Q: The target is a MaoC-like domain-containing protein: MIHIPQIGDSLPEYFMEVTPESVYRYAEASGDYNPLHINEEFASSSQYGRTIAHGMLILGHLSDMLTTAFNENWINNGRLKIRFRSPVFIPNKVQTYGTVTKVAKNTGSILITCAVGCRDENNAEVLKGDAYITFG

The starting nanobody, numbered sequentially like the target, is: QVKLQQSGGGLVQPGGSLRLSCAASESISNIYIMGWYRQAPGNQRELVATIRDSGSINYADSVKGRFTISRDNAKNTVYLQMNNLEPGDTAVYYCNLLEFENPEEAVLYWGQGTQVTVSS

Modelled complex:
Amino acid sequence: MIHIPQIGDSLPEYFMEVTPESVYRYAEASGDYNPLHINEEFASSSQYGRTIAHGMLILGHLSDMLTTAFNENWINNGRLKIRFRSPVFIPNKVQTYGTVTKVAKNTGSILITCAVGCRDENNAEVLKGDAYITFG
Amino acid sequence: QVKLQQSGGGLVQPGGSLRLSCAASESISNIYIMGWYRQAPGNQRELVATIRDSGSINYADSVKGRFTISRDNAKNTVYLQMNNLEPGDTAVYYCNLLEFENPEEAVLYWGQGTQVTVSS
């Protein structure tokens, strides 16, 4: 296993099914019962017309990829800058992705930059951004 | 760059109380969400509570009525008051900050983690 990431390295991808059941379990875990996510009748009159997944659920999966890739370095020193690009309609499948784009060495530390994001089953960008992880 | 410094935690008996603190290194003028998460050994990290810049609060069902999230804007600090603690609350607790530069762009920061152990 590489202890120091290199430019071009791919991060371990997460694949997640987004279903009414999984979204409801997230509502229970988070306490966020906004009917936009769980009530089809309510959502049908919204600007979206359908139920959508919690943005924080999707972001959490992207953060989980980074935890898998970088462990305590992500937890303690990581920073993620992202843009929300499109909603995730339910049901769906979402896939995270990431690639190391920069390795900057300083005295006593290494800063890793990754291009990261999530795509839905129609290949639409849901989240897109950069992660910054410091080793040292 | 915002940094989150956590404090509090420790060893406590069942039924006891602890208060965790998470201090941001700067005032946050943007829209934000701050939250507390926890991770027990062998488990995935789970959300515990969140508070928005507006003051809106959410709790995980497992901690409602026992935990209270609050903030002190003058100190840029968010607290988690944990009462009636149970062995199942044993975990490393993490705070985080999601700061929105605009409605579509956000930056996520994590605190360093604080151990809470509930044991007789």

A: All structures and binding changes here are computed predictions, unconfirmed by measurement.

Q: What do the binder edits E104G, E105D and Y109H do?

A: Predicted affinity is lower. In the parent sequence's CDR3 loop, Glu104 makes a backbone hydrogen bond with target Phe84, Glu105 forms a salt bridge with target Arg83, and Tyr109 rests against target Arg79. The shorter aspartate may reach its partner less well, but the variant has no reliable pose to show this.

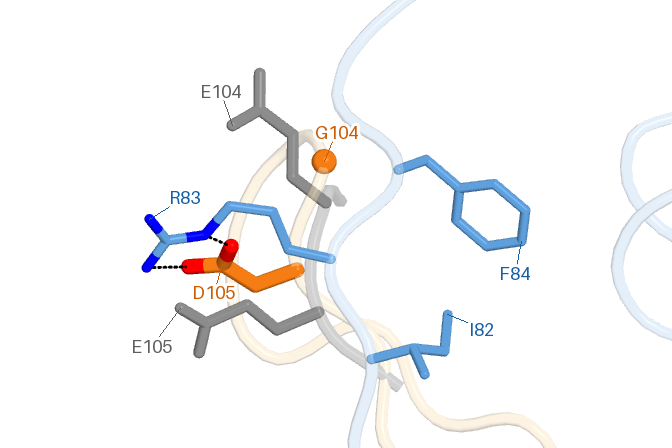
E105D and E104G beside target Ile82, Arg83 and Phe84, with old side chains gray, new ones orange and target residues blue. These views use one predicted model apiece and draw its polar contacts as dashes; the text goes by what most predictions agree on, which may be fewer bonds.

Q: What about L98N and E104Q?

A: Computed binding goes down sharply. Binder Leu98 lies against target Met56 and Leu59, a hydrophobic patch that probably suits polar asparagine poorly. The new contacts are uncertain, and neither edit is isolated.

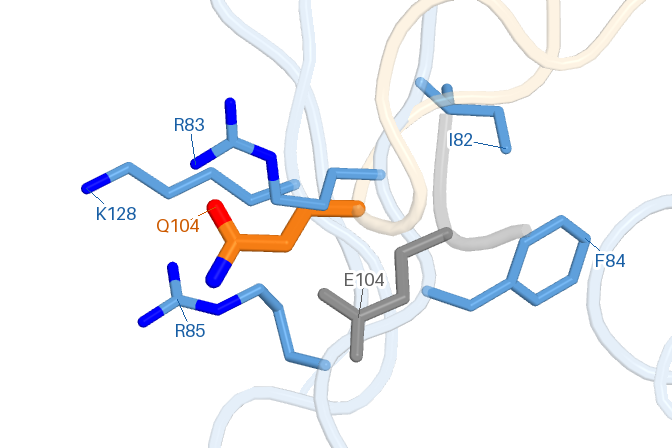
E104Q near target Arg83, Phe84 and Arg85.

Q: And E105V, A106E and L108E?

A: Predicted affinity is much lower. Binder Ala106 and Leu108 pair backbone to backbone with Ile82 and Leu80 on a target strand. No dependable pose emerges, but adding charges here while removing the salt-bridging binder Glu105 may disturb that pairing.

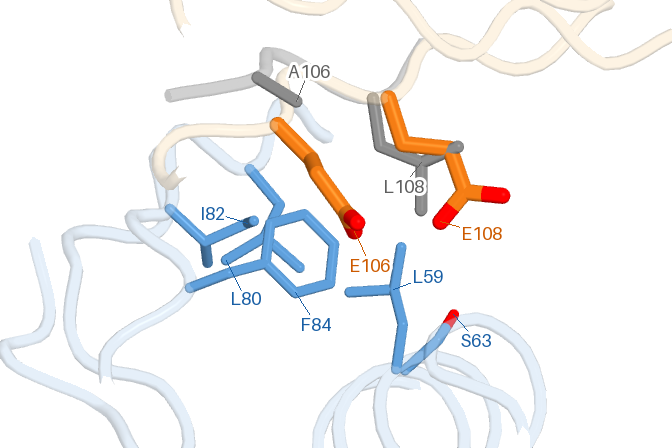
L108E and A106E with target Leu59, Ser63, Leu80 and Ile82.

Q: How do E105L and A106L fare?

A: Computed binding goes down. Leucine cannot keep the salt bridge to target Arg83, and replacing the small alanine may crowd target Ile82. The variant's placement is too uncertain to check.

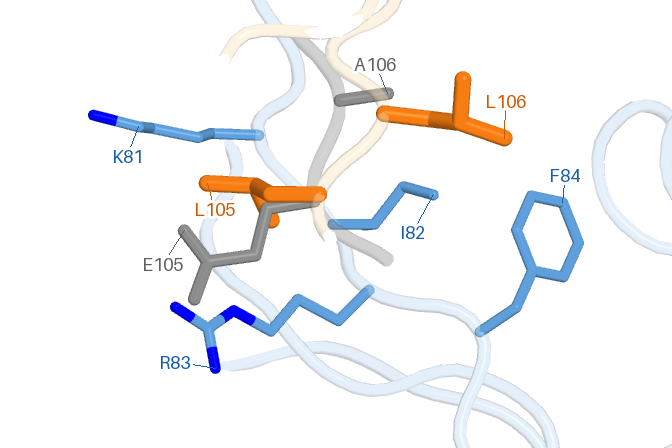
A106L and E105L along target Lys81 to Phe84.

Q: What happens with E105Q and V107F?

A: The variant has lower predicted affinity. Binder Val107 sits against target Arg79 and Lys81, where phenylalanine may be too bulky, and glutamine removes the charge facing target Arg83. Without a trustworthy pose, both explanations are tentative.

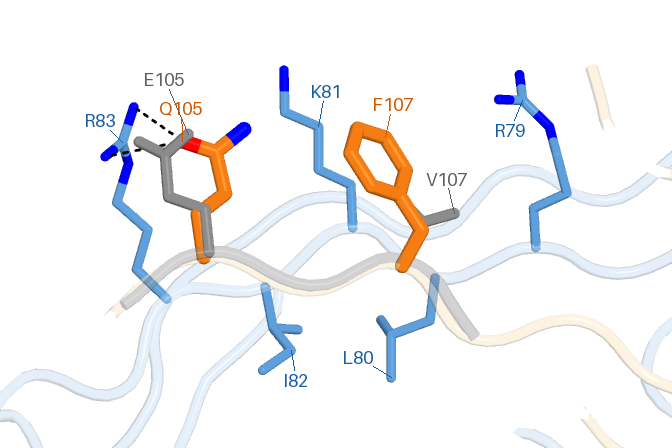
E105Q and V107F near target Arg79, Lys81 and Arg83.

Q: And L98T, E105D and Y109S?

A: Computed binding goes far down. The edits shrink CDR3 side chains that meet target Met56, Leu59, Arg83 and Arg79. Several supports plausibly weaken together, though the new arrangement is unresolved.

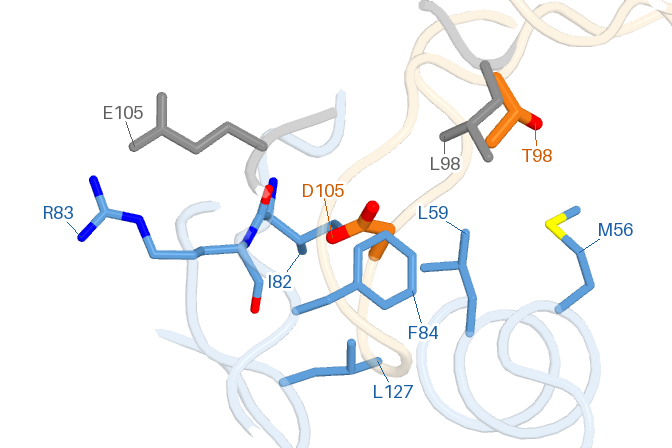
L98T and E105D with target Met56, Leu59 and Arg83.

Q: What do Y59N and E104R give?

A: Predicted affinity is higher, and this becomes the parent sequence. In CDR2, Asn59 only grazes target Ser30 and Gly31, as the tyrosine does. Binder Arg104 keeps the backbone bond to target Phe84, which needs no particular side-chain charge. These unchanged contacts don't explain the gain.

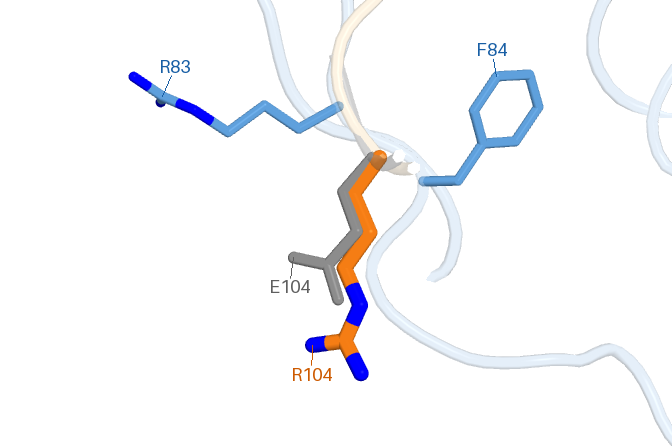
E104R beside target Arg83 and Phe84.

Q: What about S56N and E99A?

A: Computed binding goes down steeply. Neither Ser56 in CDR2 nor Glu99 in CDR3 touches the target consistently, and the variant cannot be placed reliably, so the cause is unclear.

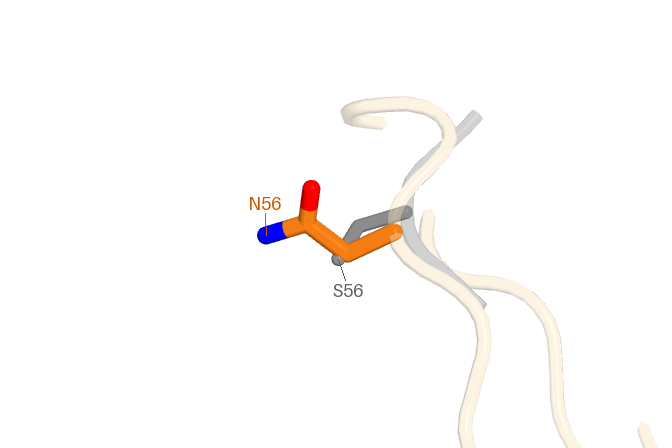
S56N, with no target residue close enough to draw.

Q: How about E101Y and A106Q?

A: Predicted affinity is far lower. Tyrosine cannot keep binder Glu101's salt bridge to target Lys81, and glutamine adds bulk where the binder pairs with target Ile82. Either could matter, since the new contacts are unknown.

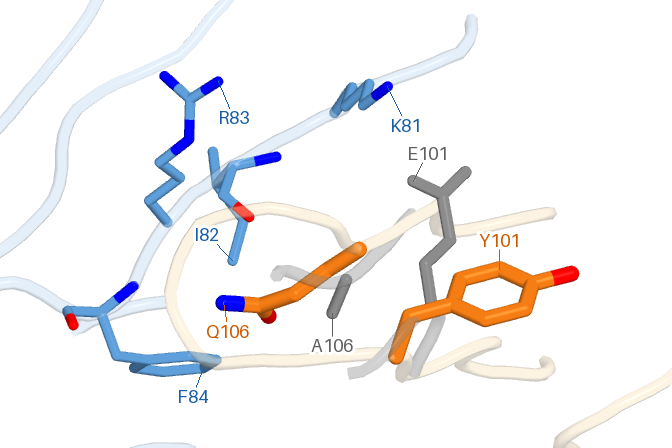
A106Q and E101Y along target Lys81 to Phe84.

Q: And N58S with N59H?

A: Computed binding is about the same, so the parent sequence stays. Binder position 58 trades packing against target Gly31 and Asp32 for a hydrogen bond to the Gly31 backbone. Binder His59 brushes target Glu28, while binder Asp61 loses its backbone bond and packing there. The changes may cancel.

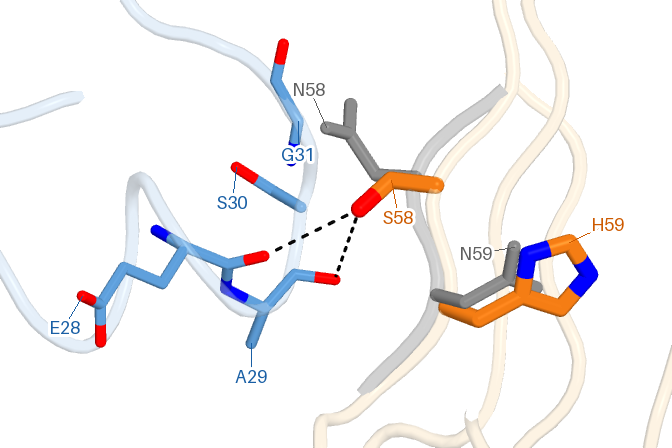
N58S and N59H near target Glu28 to Gly31.

Q: What comes of L98V, A106S and L108S?

A: Predicted affinity is much lower. The replaced residues meet target Met56, Leu59, Ile82 and Leu80. Serines can still form backbone bonds but probably offer this hydrophobic surface too little, although no firm pose confirms that.

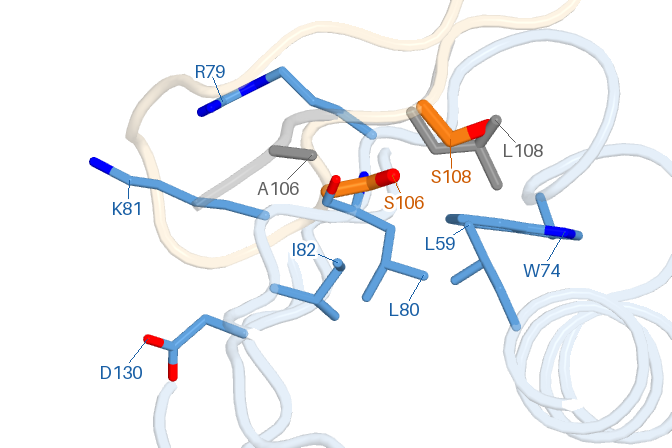
L108S and A106S with target Leu59, Trp74, Leu80 and Ile82.

Q: And L98V with R104N?

A: Computed binding goes up, and both edits enter the parent sequence. Binder Val98 still contacts target Met56 and Leu59, and binder Asn104 keeps the backbone bond to target Phe84. Elsewhere, binder Ile33 gains contact with target Met56, and binder Leu47 and Asn58 with target Ala29, while binder Asp61 releases target Glu28 and Tyr33. Neither edit earns sole credit, but valine's acceptance here suggests the serines hurt the previous variant.

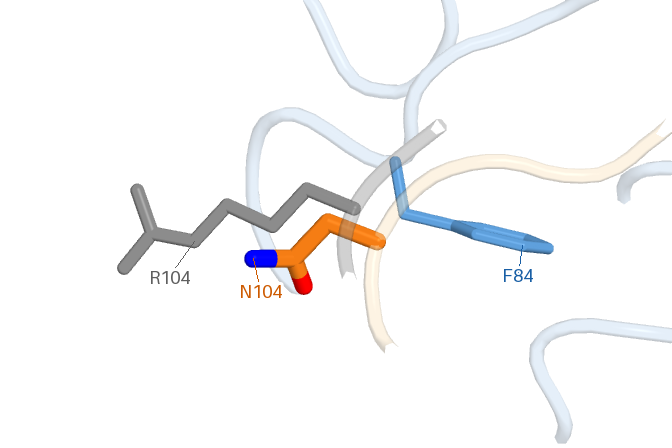
R104N beside target Phe84.

Q: What do F100R and L108E do?

A: They give lower predicted affinity. Binder Phe100 leans on target Met56, whereas arginine only skims target Phe84. Binder Glu108 keeps the backbone bond to target Leu80 and adds a hydrogen bond to target Ser63, but loses leucine's contact with target Trp74. Binder Val98 also leaves target Leu59. Lost hydrophobic packing may outweigh the new contacts.

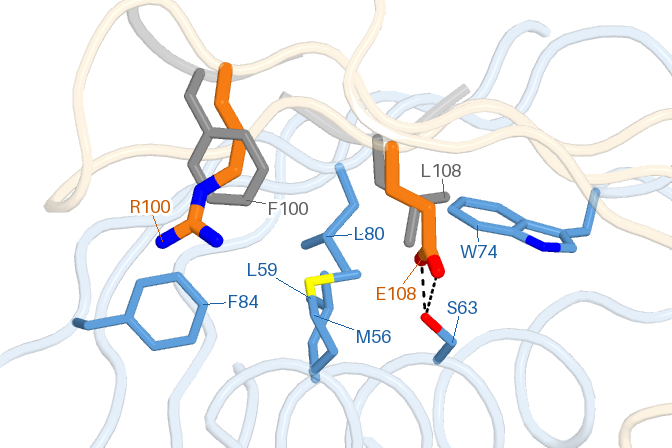
L108E and F100R with target Met56, Ser63, Trp74 and Phe84.

Q: What about R52F, E99A and F100Q?

A: Predicted affinity is much higher, making this the parent sequence. In CDR2, Arg52 scarcely reaches target Asp32, whereas Phe52 settles against target Ala29 and Ser30, small helix residues that a flat ring may cover well. Binder position 99 still makes no stable contact, and binder Gln100 retains the packing against target Met56. Binder Tyr32 and Gln39 gain hydrogen bonds to target Tyr26 and Asn71 respectively, while binder Ile33 and Leu47 lose contacts. The new ring is a plausible contributor, but the edits come together.

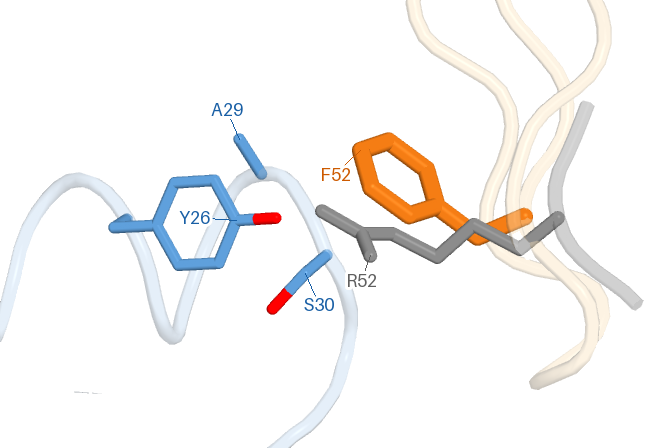
R52F near target Tyr26, Ala29 and Ser30.

Q: And S56N with E101P?

A: Computed binding goes up, and both edits are kept. Binder Ser56 hydrogen-bonds to the backbone of target Ala29; the longer asparagine bonds to that of Glu28 and nestles against target Ser30. Proline gives up only a faint contact with target Lys81. S56N and E99A, unfavorable together earlier, are now both present, so context appears to matter, perhaps because binder position 56 now reaches the target.

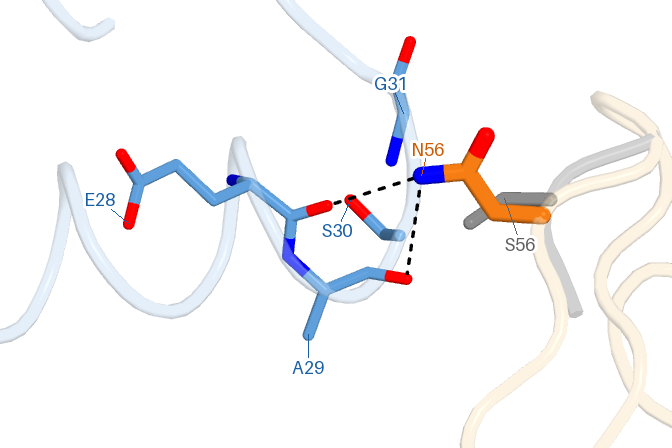
S56N beside target Glu28 to Gly31.

Q: Which design is best overall?

A: That last variant, with far higher predicted affinity than the start and a confidently modelled interface. It carries R52F, S56N, Y59N, L98V, E99A, F100Q, E101P and E104N: QVKLQQSGGGLVQPGGSLRLSCAASESISNIYIMGWYRQAPGNQRELVATIFDSGNINNADSVKGRFTISRDNAKNTVYLQMNNLEPGDTAVYYCNLVAQPNPNEAVLYWGQGTQVTVSS

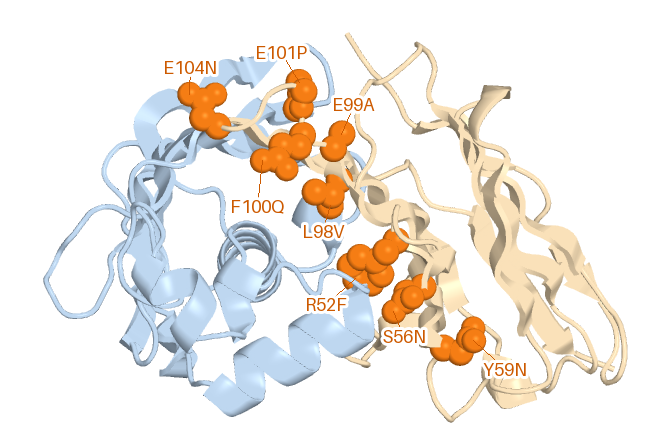
The final complex, with the target pale blue, the binder pale orange and side chains differing from the start as orange spheres.

Q: What does this target want from a binder?

A: The predictions favor backbone pairing of binder positions 104, 106 and 108 with target Phe84, Ile82 and Leu80, continued by framework Trp110 and Gly111. Binder position 104 accepts varied polar side chains. The best designs keep small Ala106, hydrophobic Val107 and Leu108, and an aliphatic residue at 98 facing target Met56. Around target Glu28 to Ser30, they use an aromatic ring at binder position 52 and hydrogen-bonding side chains at 56 and 58.

The predictions discourage polar residues at binder positions 98 and 108, bulk at 106, and replacing Glu105, although each of these lessons rests on combined edits.